A binder at this site has to hold a surface where hydrophobic side chains lie among charged ones, spread over several strands and their neighbouring loops. It must cover the nonpolar groups while leaving charges and backbone polar groups with water or a suitable partner. The target is an iron-sulfur cluster biosynthesis family protein from Bacillota, and the binder is a helical minibinder of 65 residues. All structures and effects described here are predicted, and none comes from measurement.

Target sequence: MKVTVKDAAVNELKRLLESTGKEYLRFEIGAKTCCDYIFTLIPSEKTDRDAEMEDSGIKFLIYEDIKDTYEEAIVDYVAEGFARGLKIELK

Starting binder sequence: SRERIRYYYKALVVKLQQQGVSPEEAVRIKDEAKARVEKLGIEDADEVEDFLEDTYNDTIERLNQ

Computed backbone of the complex, before any changes:
């Protein structure tokens, strides 16, 4: 899976890593709907089950068994409104 | 657009989980909200956003009682 980090997200991603002292952010399935997976980013340590990715100086993980579920994850940030915060768009 | 509306439903689930709601309960709340949006015939993305914000705030209020 390719990861693209939008400029707007970089500071928040760094903040998550700094607040936990972790080196990686793992894409994890936070919830399953009838039609979609909803991914979250969890500060983590790398394990033997992980594939590693990098963009904009930020290191990511995803479990090997789900790494090909989507071709790309776009990590963005919404500055205002109900949906304010990190946004993960899957392609 | 449908893309914005899909994102708002995802945001509801994520925000509820951040407040300690289980994944299963967060999805159930989202499904109920979606059913109500559809029953009311709300199609405008800004109106859906407002509806989902109300759903979120009402849920958090109940959890704090």
């Amino acid at each position: 899976m390719k990861v693209t980090v939008k400029d707007a997200a970089v500071n928040e991603l760094k903040r998550l890593l700094e607040s936990t002292g972790k080196e990686y952010l793992r894409f994890e399935i936070g919830a399953k709907t009838c039609c979609d997976y909803i991914f979250t980013l969890i500060p983590s340590e790398k394990t033997d089950r992980d594939a590693e990715m990098e963009d904009s100086g930020i290191k990511f993980l995803i479990y090997e068994d789900i790494k090909d579920t989507y071709e790309e994850a776009i990590v963005d940030y919404v500055a205002e409104g109900f949906a304010r915060g990190l946004k993960i768009e899957l392609k | 657009s449908r893309e914005r509306i899909r994102y708002y439903y995802k945001a509801l689930v994520v925000k509820l989980q951040q407040q300690g709601v289980s994944p299963e309960e967060a999805v159930r709340i989202k499904d109920e909200a979606k059913a109500r949006v559809e029953k009311l015939g709300i199609e405008d993305a800004d109106e859906v956003e407002d509806f989902l914000e109300d759903t979120y705030n009402d849920t958090i209020e109940r959890l704090n009682q």

The first mutant makes two replacements in the binder's first helix, Glu3Pro and Tyr7His. Glu3 has no steady contact with the target, while Tyr7 lies against target Val78, Ala83 and Lys87 and hydrogen-bonds to the Ala83 backbone. Predicted binding is improved, and both replacements are carried forward. His7 keeps the hydrogen bond and the Lys87 contact, and Pro3 finds no lasting partner. The smaller ring may be enough for the polar interaction, though this mutant alone cannot apportion the credit.

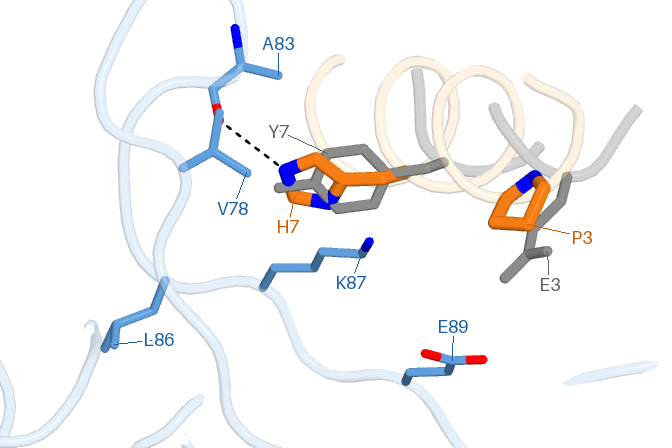
Tyr7His and Glu3Pro near target Val78, Ala83, Lys87 and Glu89, with old side chains in gray, new ones in orange and target residues in blue. In every panel, a dashed line is a polar contact in that particular model; the text follows the consensus of the predictions, so the two can differ.

Pro23Met changes a residue of the second helix that rests on target Ala31. The predicted effect is strongly negative, and proline stays. The mutant cannot be placed on the target with confidence. Proline's compact ring may suit the close approach to alanine, or its rigidity may help set the binder's shape.

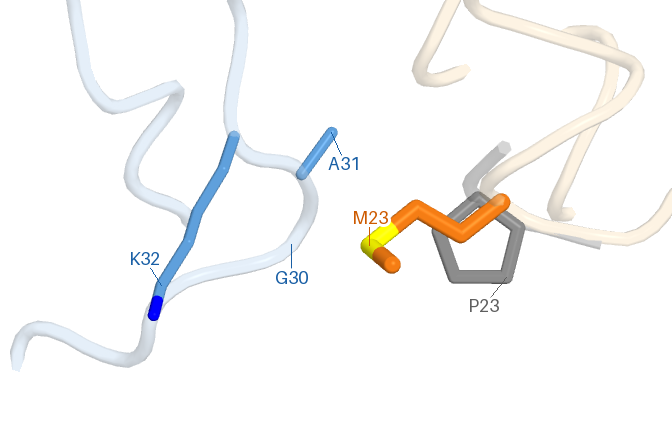
Pro23Met beside target Gly30, Ala31 and Lys32.

Lys10His and Glu49Gln come together. Lys10, in the first helix, touches target Ile38, and Glu49, in the third, lies against target Phe82 and hydrogen-bonds to its backbone. Predicted binding is essentially unchanged, so neither is adopted. His10 still meets Ile38, and Gln49 keeps the Phe82 interactions while also bonding to the Ala83 backbone. Unless opposing effects cancel, neither original charge seems essential.

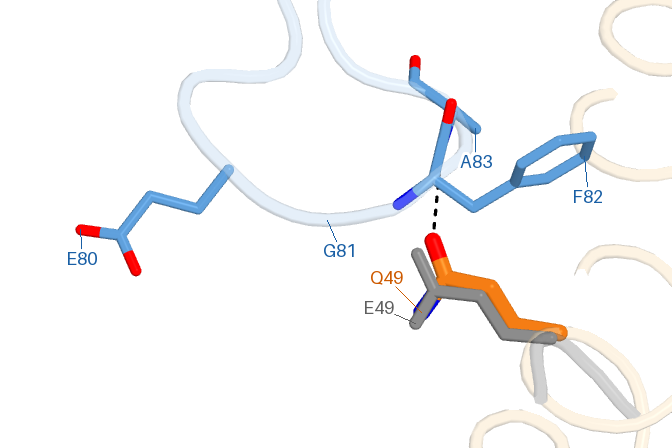
Glu49Gln at the target loop from Glu80 to Ala83.

In the third helix, Tyr56Met replaces an aromatic ring that contacts target Phe82. Predicted binding is reduced, and tyrosine is retained. Met56 still reaches Phe82, binder Leu52 gains contact with it, and binder Lys15 engages target Ala83 and the Arg84 backbone, but His7 loses its hydrogen bond. A flexible chain may position the target loop less well than the ring does.

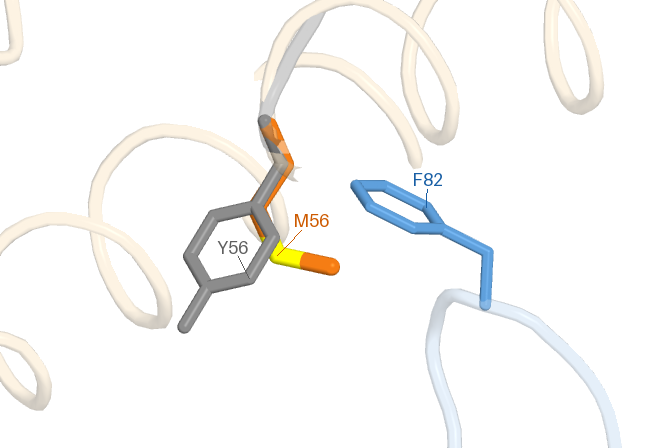
Tyr56Met next to target Phe82.

Gln17Trp puts a large ring where the first helix only grazes target Gly30 and Ala31. Predicted binding is greatly reduced relative to the best design so far. No reliable bound arrangement emerges. With such small target residues, the backbone lies near the surface and may offer no recess for an indole.

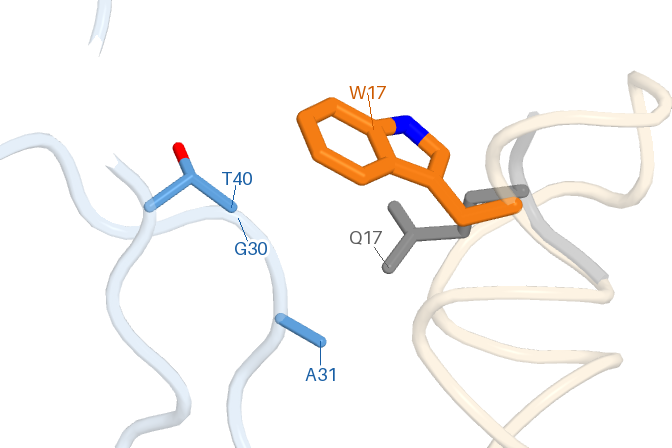
Gln17Trp with target Gly30, Ala31 and Thr40.

Pro3Glu restores the starting residue at a position where proline makes no steady target contact. The predicted effect is positive, and this becomes the best design so far. Glu3 now lies against target Lys87 and Glu89. Its compatibility with a helix and the nearby lysine's positive charge may outweigh repulsion from Glu89. The design now differs from the start only by Tyr7His, which shows that replacement to be favorable by itself in the predictions.

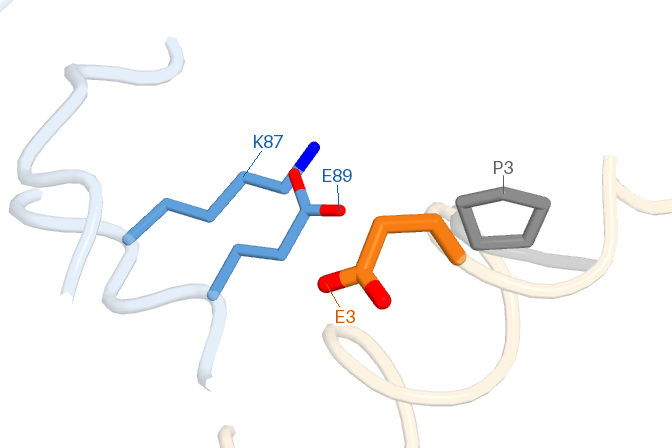
Pro3Glu beside target Lys87 and Glu89.

Gln17Leu swaps the amide at the fringe of target Gly30 and Ala31 for a hydrocarbon of similar size. Predicted binding is reduced, and Gln17 remains. Leucine settles onto Gly30 and binder Leu52 onto Phe82, but Glu3 leaves Lys87 and Glu89, and His7 loses its hydrogen bond. Closer contact at one end of the first helix may unseat the other.

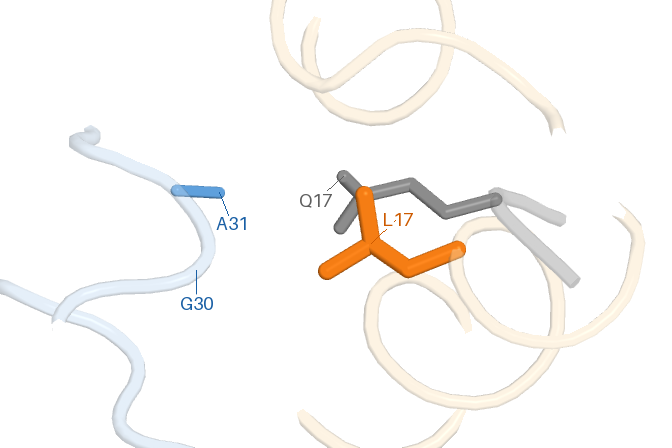
Gln17Leu opposite target Gly30 and Ala31.

The next mutant combines Glu3Lys, reversing the charge beside target Lys87 and Glu89, with Leu52Asp, at a third-helix residue that brushes target Phe82. The pair has a large negative predicted effect and is dropped. The bound arrangement is too uncertain to supply contacts. Aspartate could disturb the helix or the nonpolar surroundings of Phe82, and lysine could repel Lys87, but these possibilities cannot be separated.

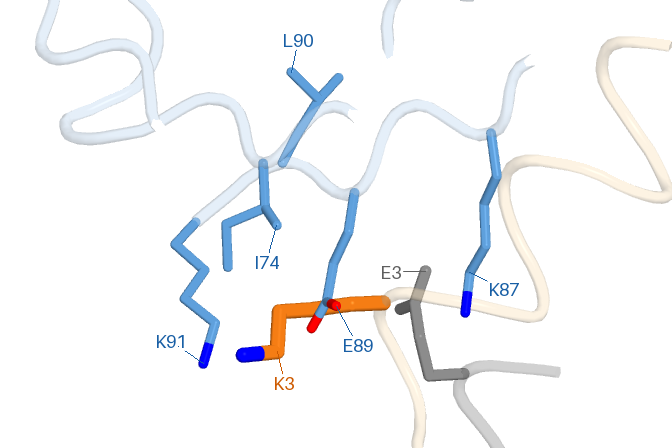
Glu3Lys, overlaid on the earlier design's pose, near target Lys87, Glu89 and Lys91.

Val13Leu and Lys15Phe both add bulk to the first helix, where Val13 contacts target Ile38 and Lys15 runs alongside target Phe82. Predicted binding is sharply reduced, and neither is kept. The binder has no dependable placement on the target. Either replacement might crowd an existing contact, even though both offer hydrophobic groups to hydrophobic partners.

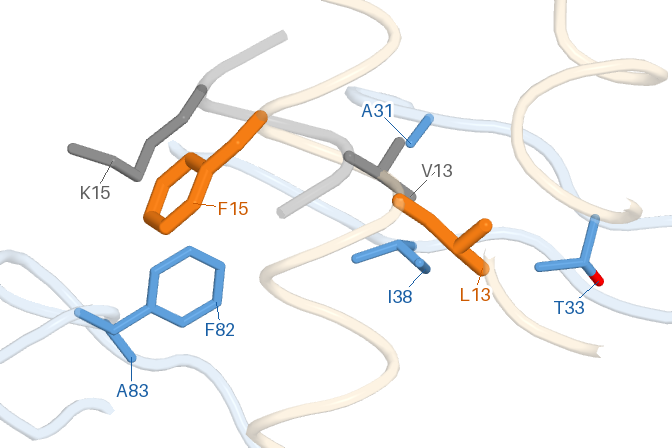
Val13Leu and Lys15Phe with target Ile38, Phe82 and Ala83.

Leu12Gln and Val27Glu make two nonpolar positions polar. Leu12 in the first helix sits against target Phe82, and Val27 in the second lightly touches target Ala31 and Lys32. The predicted effect is strongly negative, so the best design so far stands. No trustworthy complex is predicted. Lost hydrophobic cover for Phe82 is a plausible cause, as is poorer packing of the binder's own helices.

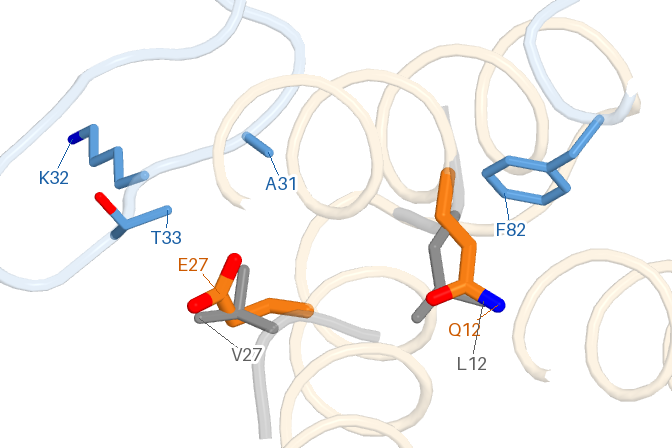
Leu12Gln and Val27Glu with target Ala31, Lys32, Thr33 and Phe82.

Lys30Met removes a charge from the second helix at a glancing contact with target Thr33. Predicted binding is reduced, and lysine stays. Met30 has no steady target partner. Binder Tyr9 and Val27 now meet Thr33 and His7 reaches Val78, while Glu49 loses both its packing and its hydrogen bond with Phe82. The binder appears to shift at the expense of that loop contact.

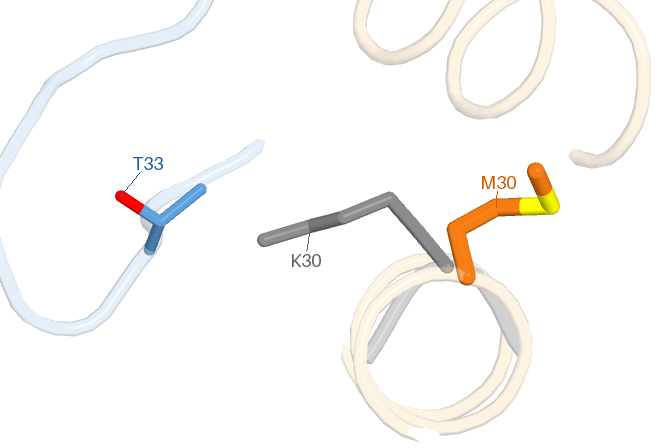
Lys30Met near target Thr33.

Glu3Gln neutralizes the residue lying against target Lys87 and Glu89, and the accompanying Val27Ile enlarges one that skims target Ala31 and Lys32. Predicted binding is greatly reduced, and both are left behind. Gln3 hydrogen-bonds to Lys87 and Glu89, and Ile27 rests on Ala31. These contacts look favorable and do not explain the result.

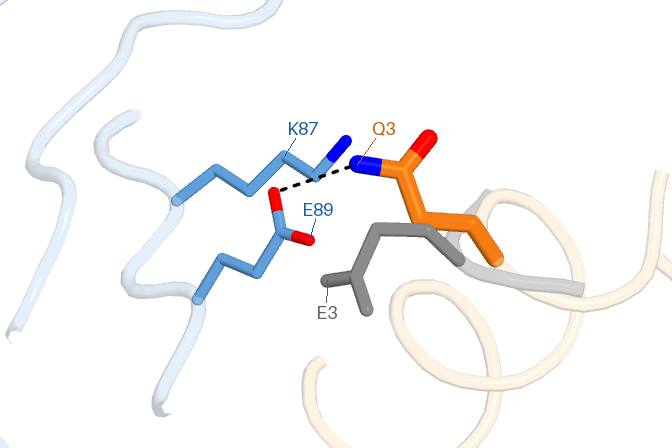
Glu3Gln next to target Lys87 and Glu89.

Leu12Lys and Glu53Leu alter residues that flank target Phe82 from the first and third helices. Together they have a strongly negative predicted effect and are not retained. The mutant's position on the target is unresolved. A charge at position 12 may suit the phenyl ring poorly, although the loss of Glu53 could also be responsible.

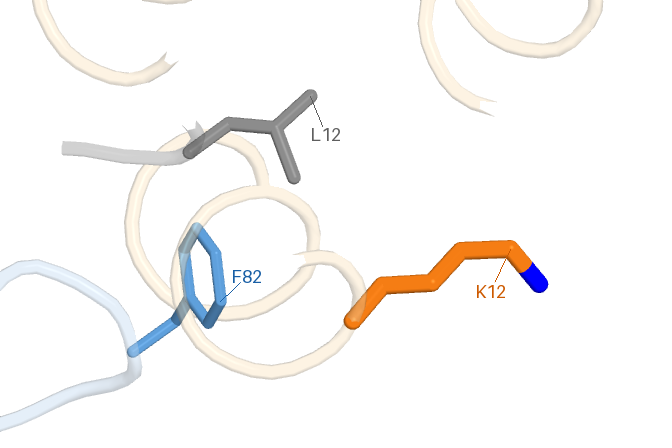
Leu12Lys, overlaid on the earlier design's pose, beside target Phe82.

Glu49Ile places a branched hydrocarbon where glutamate contacts target Phe82 and bonds to its backbone. Predicted binding is reduced by a wide margin, and Glu49 is kept. Isoleucine cannot make the hydrogen bond and scarcely reaches Phe82. Binder His7, Tyr8 and Lys15 gain contacts with the loop, but the His7 hydrogen bond and the Glu3 contacts disappear. Given the earlier tolerance of glutamine, position 49 probably needs hydrogen bonding more than it needs charge.

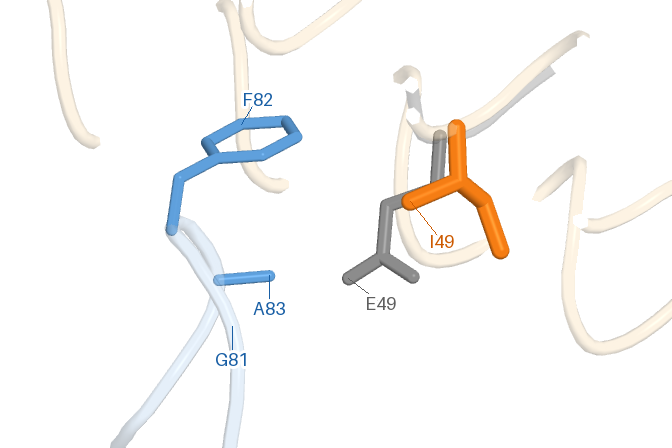
Glu49Ile at target Gly81, Phe82 and Ala83.

His7Phe is paired with Leu52Tyr. His7 bonds to the backbone of target Ala83 and leans on Lys87, while Leu52 makes only marginal contact with target Phe82. The predicted effect is strongly negative, and the pair is discarded. Phe7 lies against Val78, Ala83 and Lys87 without a hydrogen bond, and Tyr52 remains marginal. Binder Lys10 gains target Asp36, but Glu3 loses its contacts and Tyr8 leaves Ala83. The missing polar group at position 7 may matter, though Tyr52 could share the blame.

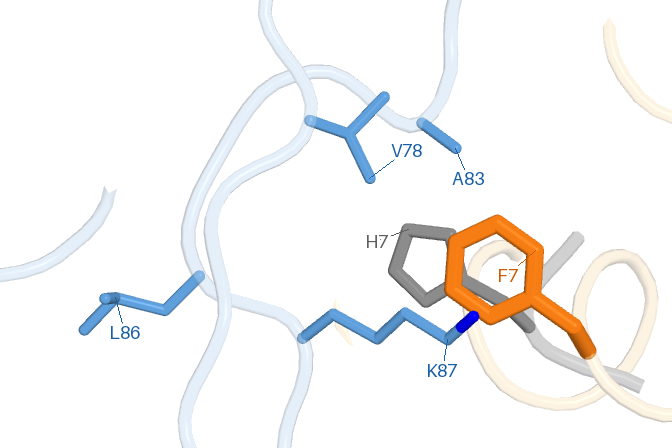
His7Phe among target Val78, Ala83, Leu86 and Lys87.

Ala11Arg introduces a long, charged side chain where a methyl group of the first helix meets target Ala83. Predicted binding is reduced, so alanine remains. Arg11 preserves that contact and adds a hydrogen bond to the backbone of target Arg84, so the contacts alone do not account for the loss. Confining arginine and partly removing it from water may cost more than the bond returns.

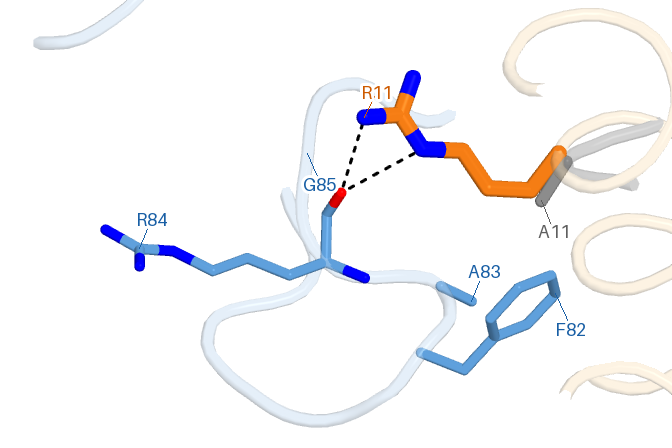
Ala11Arg along the target segment from Phe82 to Gly85.

Gln17Glu adds a negative charge, with little change of shape, at the light contact with target Gly30 and Ala31. The predicted effect is negative, and the replacement is not carried forward. Glu17 grazes the same residues, neither of which offers a countercharge. Together with the tryptophan and leucine results, this suggests a preference for a neutral, polar side chain of moderate size.

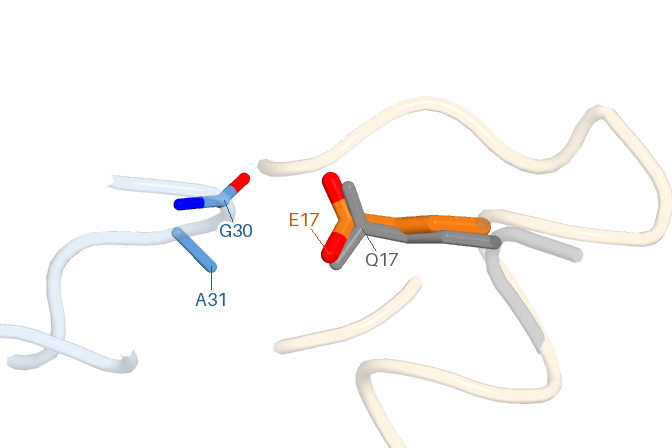
Gln17Glu facing target Gly30 and Ala31.

Leu12Phe exchanges an aliphatic side chain for an aromatic one against target Phe82. Predicted binding is improved, making this mutant the best design so far. Phe12 has the same partner as leucine, so the gain probably comes from a broader or better-fitting contact between rings. That reading agrees with the losses in the double mutants carrying glutamine or lysine here.

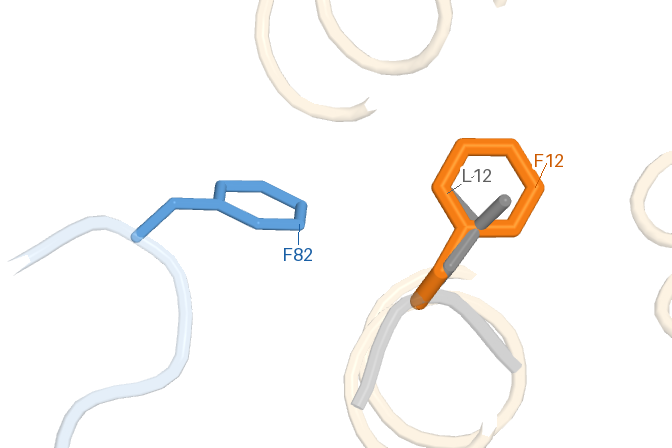
Leu12Phe beside target Phe82.

Glu3Arg and Pro23Ile change the residue against target Lys87 and Glu89 and the one resting on target Ala31, respectively. Predicted binding is greatly reduced, and neither is adopted. No bound arrangement can be assigned with confidence. Losing proline may be sufficient, as it appears to be in Pro23Met, but arginine's share is unknown.

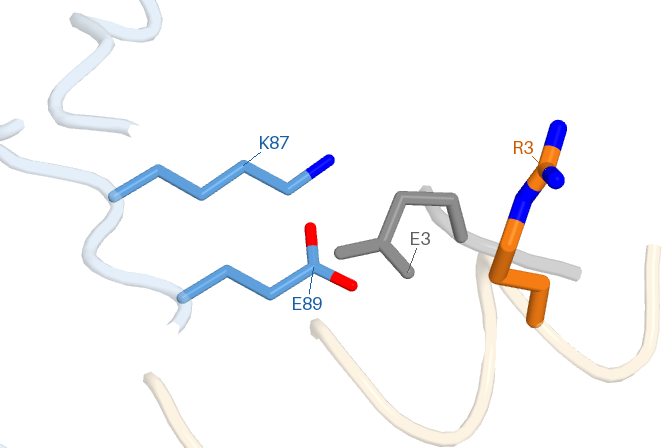
Glu3Arg near target Lys87 and Glu89.

The best design overall carries Tyr7His and Leu12Phe, with position 3 back at its original glutamate. Its predicted binding is greatly improved over the start, and its interface is modelled with confidence.

Final binder sequence: SRERIRHYYKAFVVKLQQQGVSPEEAVRIKDEAKARVEKLGIEDADEVEDFLEDTYNDTIERLNQ

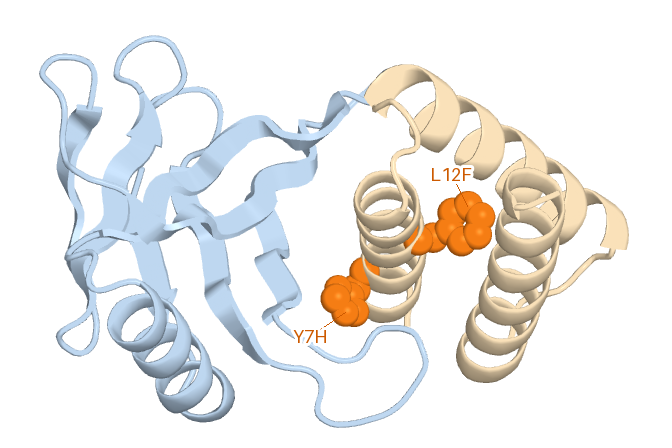
The whole final complex, with the target in pale blue, the binder in pale orange and the side chains from Tyr7His and Leu12Phe as orange spheres.

The predictions favor a binder that surrounds target Phe82 and hydrogen-bonds to the backbone of its loop. Binder Phe12, Lys15, Glu49, Glu53 and Tyr56 gather around that residue, with aromatic rings preferred over leucine at position 12 and methionine at 56. His7 bonds to the Ala83 backbone, and Glu49 to that of both Phe82 and Ala83. Position 7 does best with a small polar ring, and position 49 appears to need a hydrogen-bonding side chain such as glutamate or glutamine. Binder Tyr8 and Ala11 cover Ala83, with the small alanine preferred over arginine.

Along the target's strands, the favored design sets Lys10 and Val13 on Ile38, Val14 on Thr40, Pro23 on Ala31, and Glu3 beside Lys87 and Glu89. It also keeps binder Gln17 and Lys30, whose faint contacts do not make them free to change. The predictions argue against replacing Pro23, making position 49 hydrophobic, or putting a bulky, hydrophobic or acidic residue at 17. Less certainly, because the evidence comes from double mutants, they discourage polar residues at 12, positive charge at 3 and added bulk at 13 and 15. New contacts elsewhere are not expected to help when they come at the cost of the hydrogen bonds to the Phe82 and Ala83 backbone.